Scientist: The site on GEO12050p1, a protein from the melanogaster group of fruit flies, mixes greasy side chains with acidic and basic ones. How does an antibody cover the nonpolar parts without burying charges that have no partner? Here are the sequences, numbered sequentially along each chain.

Target: MSAFKIAYACRYCGNIVSYKSAKVNETPYDLLLSRTFNLIQEDRIRETNGERFQNLHCSKCRMELGLLCLQSERNVQLKGLSLLEKVHLVVYDSYEVPFEMASLRD

Starting antibody Fv: VH: EVQLVESGGGLVQPDGSLRLSCAVSGYSSSEPLWINWIRQTPGKGLEWVASVVGGSKTYYNPSVKGRITISRDGSKNTFYLQMNSLRAEDTAVYYCAKLKHRLSGYSFDVWGQGTLVTVSS VL: DIQLTQSPSSLSASVGDRVTITCRASKSVRSFLHDALNWYQQKPGRAPKLLIYAASTLQSGVPSRFSGSGSGTHFTLTISSLQPEDFATYYCQQIYDDIVTFGQGTKVEIK

Predicted complex (target, then binder):
């Protein structure tokens, strides 16, 4: 049933931070996700020209994994979404060994 | 402080093979290295050849796929470009370059000095 | 593949001149957060050196006389006051998709 659930995890410590079902979009380098967990939002807000973002860190190992978009006038569809760098992630499938995420198209 | 040094270039006959090396030093980050090979000729300028992240995921320019393989030496920070069935158009200076992988922009921030590959009869 | 066409292919200029180089992409290189377009300087016998990334962000250690602008498919590198060490060839490069491409280069020569 859910044995083929695909998860995204921190490559440095294995902490699961999202699932494929939360993927809204992607580039070869980045995932755009509607839901994440096990992440810590840095209090400092990065703000410039109507763009407001917070850094996201793995809750377990504290490695920086990406950004939470608080506001984007350039792209209003980003609001509330998380952008995670594929280079910091591995993919789990219940039947497969984790592999590097960089430039993944699955 | 990060340095890349290419080696292994030289003269090779058509249909020959050659393995280039890229030694990475001064890299102390726990983030994976993303290493690329880029070649340069007077006729074609700069052309991306291949990339590898952490020694596992590889990407190739379609123009060289099937003849060229990029890899990493186990756990070491030495990267290879294996070139087979070499042709005259493979004559170039080959650079290795490190990709800076940041959400603020992806770019080649560190380059080696280059190594010359000449394919001639 | 995204083709990058630079203009002009070469130019002659004097020390102190303002120099402008353009790069046109065959498709938009605008990603979620930035335009995935970089600029490099190359001197004879040397590897390229990163000047500008994300269209307009100056690489650390690069003089402030260099600037980048543009978005989508049209980009510009500007040298506000050309110096003797700036005579070189300049390349734009895109990293929007998984096939990296470079412009053909613009050679800046001393007049």

Colleague: Each design can be compared with the template, meaning the best design so far. The complexes are all computer models, and the binding outcomes are predictions drawn from them rather than measurements.

Scientist: What does heavy-chain Y106R with light-chain Y96T do?

Colleague: The pair is predicted to weaken binding, so the template stays. Heavy-chain Y106, in CDR-H3, lies against target Y29 and D30 and hydrogen-bonds to D30 and E85, while light-chain Y96, in CDR-L3, only grazes target P28 and Y29. The mutant has no reliable pose. Arginine might seem suited to those acids, but the two mutations cannot be judged separately.

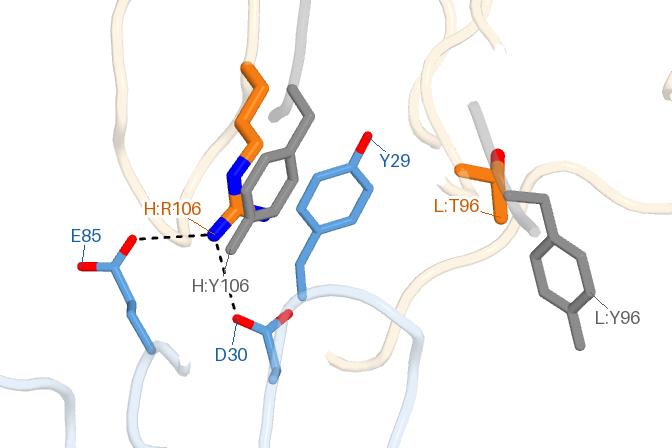
Heavy-chain Y106R and light-chain Y96T near target Y29, D30 and E85, with old side chains gray, new ones orange and target residues blue. Here and below, any dashes link polar atoms that lie close in one sampled model; the discussion ignores those that don't recur across predictions.

Scientist: And heavy-chain Y106F alone?

Colleague: It is predicted to weaken binding greatly, and no dependable pose emerges. Phenylalanine keeps the ring and lacks only the hydroxyl, which suggests that tyrosine's hydrogen bonding to the target's acids matters.

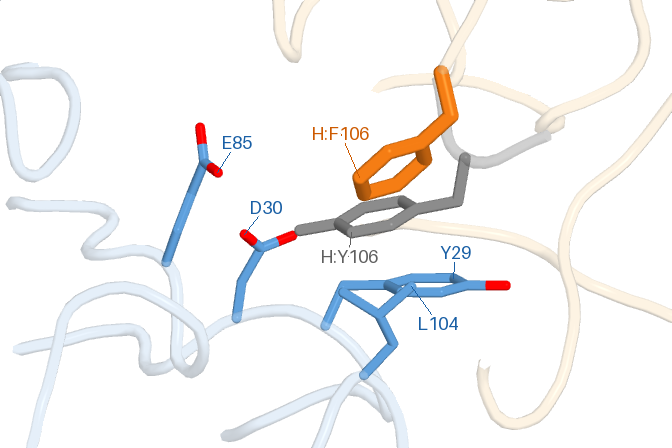
Heavy-chain Y106F with target Y29, D30, E85 and L104.

Scientist: What about light-chain F32H?

Colleague: That is predicted to destabilize the complex severely. The CDR-L1 phenylalanine rests against target N25, E26, T27, L32 and L83, whereas the histidine version cannot be placed with confidence. A smaller, more polar ring probably suits the two leucines poorly.

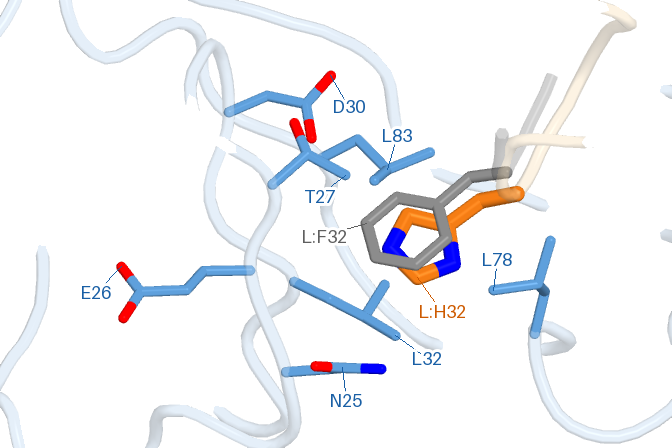
Light-chain F32H among target N25, E26, T27, L32 and L83.

Scientist: Back in CDR-H3, how does heavy-chain H101G fare?

Colleague: It is predicted to weaken binding sharply. The histidine touches target V87, and with glycine the pose becomes uncertain. Removing the side chain may both cost that contact and loosen the loop.

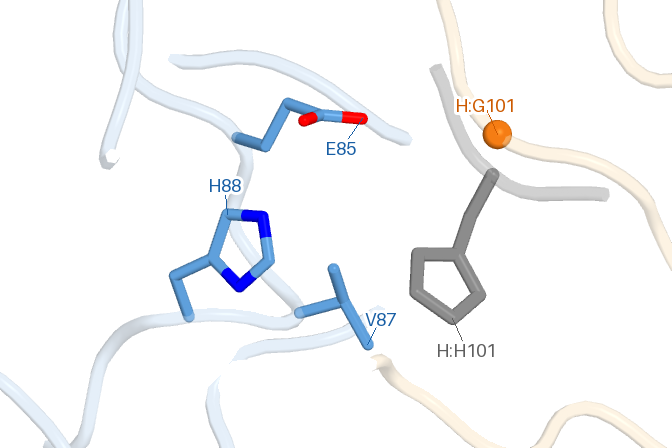
Heavy-chain H101G, laid onto the earlier design's pose, near target E85, V87 and H88.

Scientist: What happens with light-chain D98E?

Colleague: This mutation is predicted to strengthen binding, and it enters the template. The CDR-L3 aspartate contacts target P28, while glutamate, one carbon longer, reaches target L104. Heavy-chain K57 also gains a salt bridge to target D106, though heavy-chain Y59 loses its hydrogen bond to the backbone of target A102. With charge unchanged, the benefit may come from reach or a small repositioning.

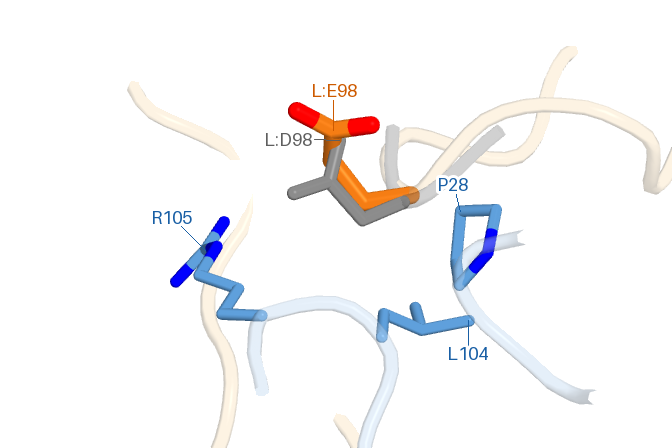
Light-chain D98E with target P28, L104 and R105.

Scientist: Next, heavy-chain Y59S/L103P?

Colleague: Together they are predicted to stabilize the complex, and both are carried forward. In CDR-H2, Y59 hydrogen-bonds to target S103 and leans on R105, but serine makes no lasting contact. In CDR-H3, proline keeps the leucine's contacts with target L67, L83 and E85, giving up D30 and G66. Light-chain L33 now meets target L67 and L78, and light-chain S56 hydrogen-bonds to target N49, while the heavy-chain K57 salt bridge is among the losses. The antibody seems to settle differently, though neither mutation can take the credit from this comparison.

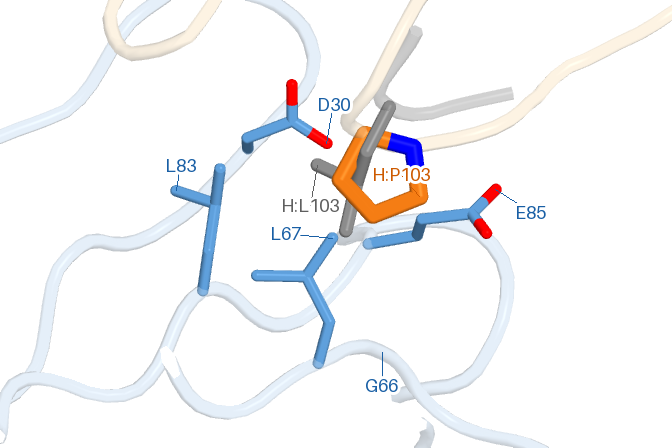
Heavy-chain L103P with target D30, G66, L67, L83 and E85.

Scientist: How about light-chain F32W?

Colleague: It is predicted to weaken binding substantially, leaving the template unchanged. Tryptophan retains the phenylalanine's neighbors and adds target L31 and L78, so lost contacts do not explain it. Taken with the histidine result, it suggests a spot particular to phenylalanine's size and nonpolar ring.

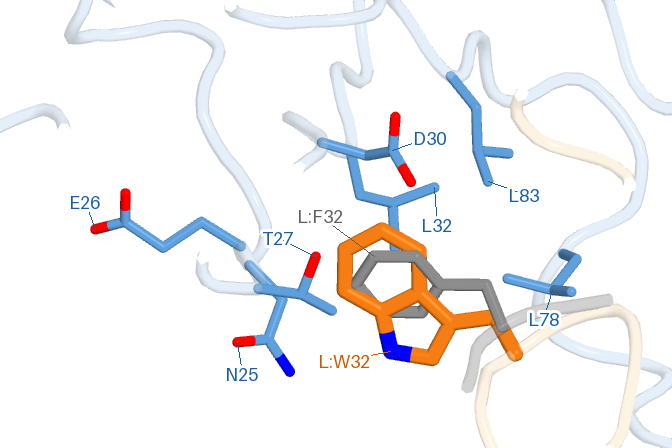
Light-chain F32W among target N25, E26, T27, L32, L78 and L83.

Scientist: And heavy-chain Y106V with light-chain Y96F?

Colleague: That design is predicted to destabilize the complex greatly. In the template, heavy-chain Y106 covers target Y29 and hydrogen-bonds to D30, and light-chain Y96 hardly contacts anything; the mutant yields no trustworthy pose. Valine has neither ring nor hydroxyl, which fits the Y106F result, although the light-chain mutation may contribute.

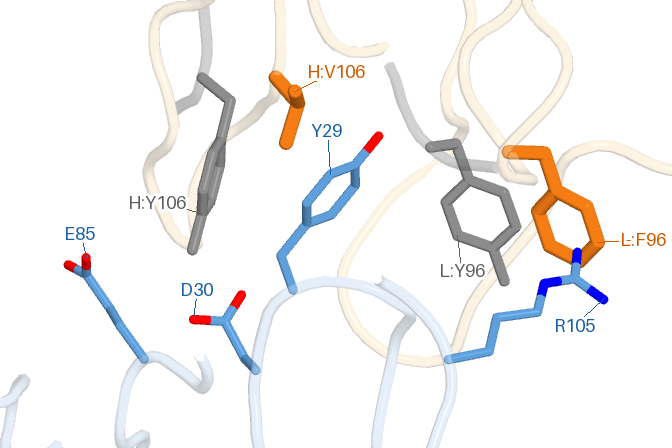
Heavy-chain Y106V and light-chain Y96F near target Y29, D30, E85 and R105.

Scientist: What comes of heavy-chain P32R/H101D plus light-chain E98D?

Colleague: The combination is predicted to weaken binding drastically, and the antibody adopts a different pose. Heavy-chain position 32, in CDR-H1, leaves target R11 and Y12 for M63. Heavy-chain H101 hydrogen-bonds to target E85 in the template, but aspartate finds no stable partner. Light-chain position 98 leaves target P28 and only brushes R11. An acid facing E85 plausibly repels it, but the three effects are entangled.

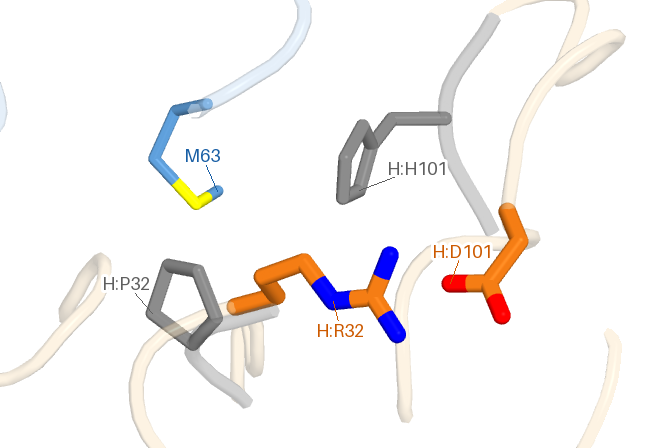
Heavy-chain P32R/H101D with target M63, the old binder laid onto the new pose.

Scientist: What if heavy-chain P103L restores the leucine?

Colleague: Binding is predicted to stay about the same, and the template keeps proline. Leucine regains target D30 and G66, while light-chain L33 and S56 lose their recently acquired contacts. Either nonpolar residue appears to serve, which points to heavy-chain Y59S as the likelier source of that pair's gain.

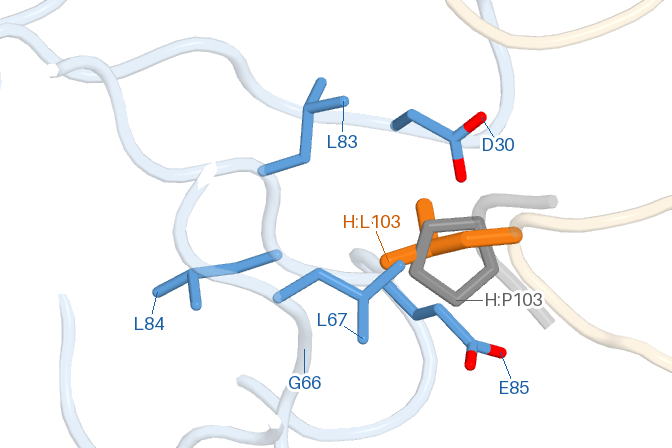
Heavy-chain P103L with target D30, G66, L67, L83 and E85.

Scientist: And heavy-chain G55A?

Colleague: It is predicted to leave the complex about as stable as before, and it is not adopted. Neither glycine nor alanine at this CDR-H2 position makes sustained contact with the target, so the methyl group presumably has little to act on.

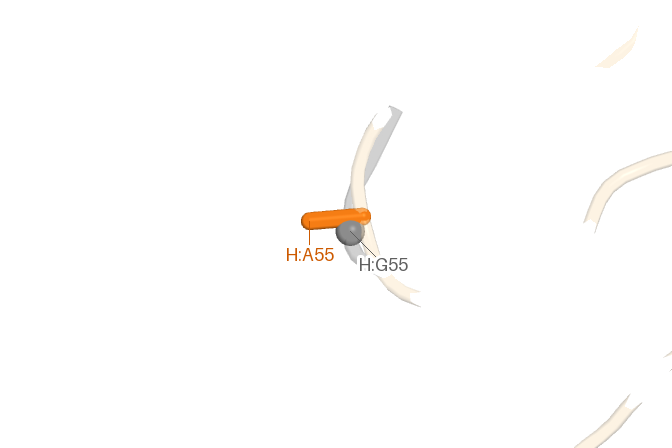
Heavy-chain G55A, with no target residue close enough to be drawn.

Scientist: How does heavy-chain V53I with light-chain D35G turn out?

Colleague: These mutations are predicted to destabilize the complex heavily. Heavy-chain V53, in CDR-H2, sits against target V87, and light-chain D35, in CDR-L1, forms a salt bridge with target R74. The mutant has no well-defined pose. Glycine cannot pair with the arginine and isoleucine might crowd the valine, so either could be responsible.

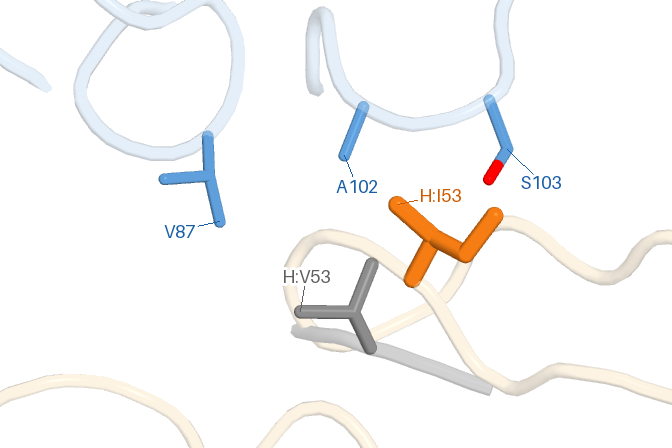
Heavy-chain V53I, laid onto the earlier design's pose, near target V87, A102 and S103.

Scientist: What about heavy-chain G54Y?

Colleague: It is predicted to strengthen binding and becomes part of the template. Glycine at this CDR-H2 position has no regular contact. Tyrosine lies against target R11, Y12 and V87 and hydrogen-bonds to Y12 and the V87 backbone. Its ring probably fills unused space while its hydroxyl finds polar partners. Other contacts shift too, with heavy-chain S104 reaching target F53 and heavy-chain P32 trading target Y12 for H88.

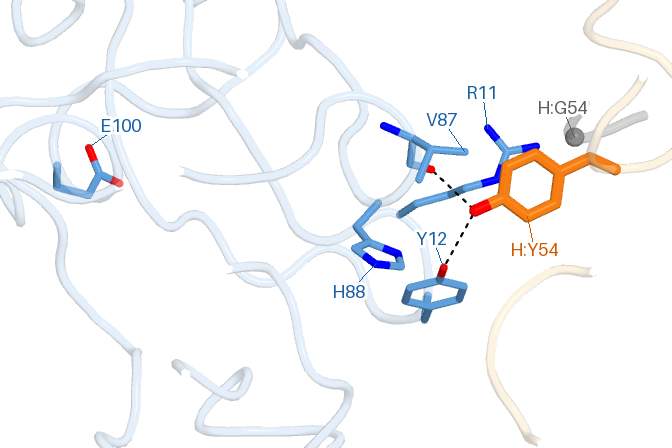
Heavy-chain G54Y with target R11, Y12, V87, H88 and E100.

Scientist: And heavy-chain S59N with light-chain R30Q/S56L?

Colleague: The three are predicted to stabilize the complex, so the template takes them all. Light-chain R30, in CDR-L1, hydrogen-bonds to the backbone of target R74 but also brings two positive charges together. Glutamine scarcely touches R74, and the backbones of light-chain S31, F32 and H34 gain hydrogen bonds to it. In CDR-L2, light-chain L56 swaps serine's hydrogen bond to target N49 for packing against it, while heavy-chain position 59 remains disengaged. Relief of charge repulsion is a plausible explanation, though no design tests it alone.

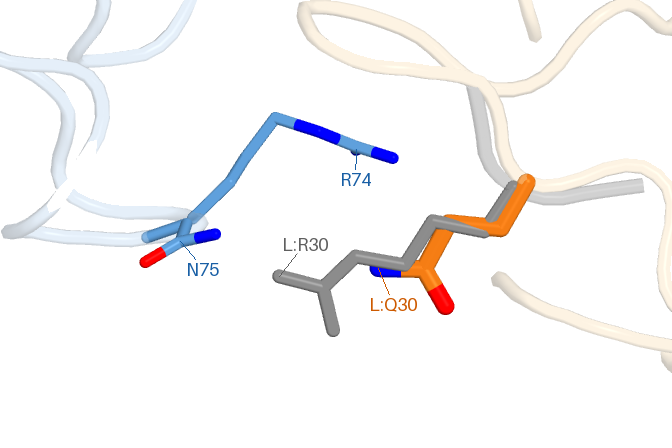
Light-chain R30Q with target R74 and N75.

Scientist: What does heavy-chain Y54N/H101G/R102K do?

Colleague: It is predicted to weaken binding by a wide margin and is set aside. Asparagine loses the tyrosine's packing and hydrogen bonds, just skimming target R11. Glycine loses the histidine's hydrogen bond to target E85, while lysine preserves the arginine's salt bridge to target E64. The first two are the likelier causes, given the single mutations at those positions.

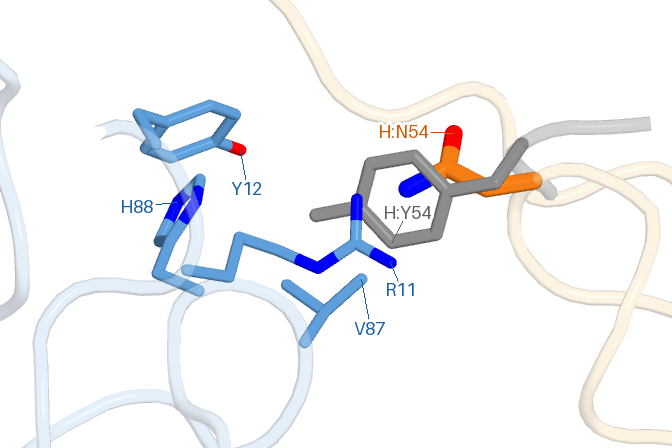
Heavy-chain Y54N with target R11, Y12, V87 and H88.

Scientist: Which design comes out best overall?

Colleague: The one carrying heavy-chain G54Y/Y59N/L103P and light-chain R30Q/S56L/D98E. It is predicted to strengthen binding greatly relative to the start, and its interface is modeled with confidence.

Final antibody Fv: VH: EVQLVESGGGLVQPDGSLRLSCAVSGYSSSEPLWINWIRQTPGKGLEWVASVVYGSKTNYNPSVKGRITISRDGSKNTFYLQMNSLRAEDTAVYYCAKLKHRPSGYSFDVWGQGTLVTVSS VL: DIQLTQSPSSLSASVGDRVTITCRASKSVQSFLHDALNWYQQKPGRAPKLLIYAALTLQSGVPSRFSGSGSGTHFTLTISSLQPEDFATYYCQQIYDEIVTFGQGTKVEIK

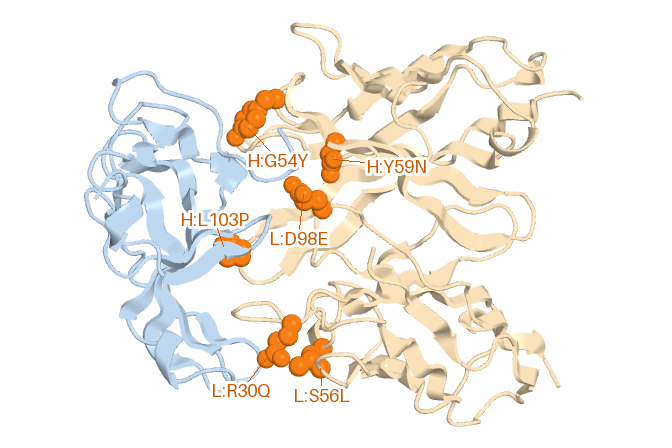
The whole final complex, with the target pale blue, the binder pale orange and side chains that differ from the start as orange spheres.

Scientist: So what does this target want from a binder?

Colleague: The predictions favor three aromatic anchors: tyrosine at heavy-chain 106 against target Y29 and D30, tyrosine at heavy-chain 54 against target R11, Y12 and V87, and phenylalanine at light-chain 32 against target L32 and L83. They also favor histidine at heavy-chain 101 beside target E85, proline or leucine at heavy-chain 103 over target L67 and L83, and glutamate over aspartate at light-chain 98. Less directly, they support a basic residue at heavy-chain 102 for target E64, and aspartate at light-chain 35 with a neutral residue at light-chain 30 around target R74.

They disfavor removing the heavy-chain Y106 hydroxyl, exchanging light-chain F32 for histidine or tryptophan, and stripping away the heavy-chain H101 side chain. Like charges near target R74 or E85 also look best avoided, though that evidence comes from combined mutations.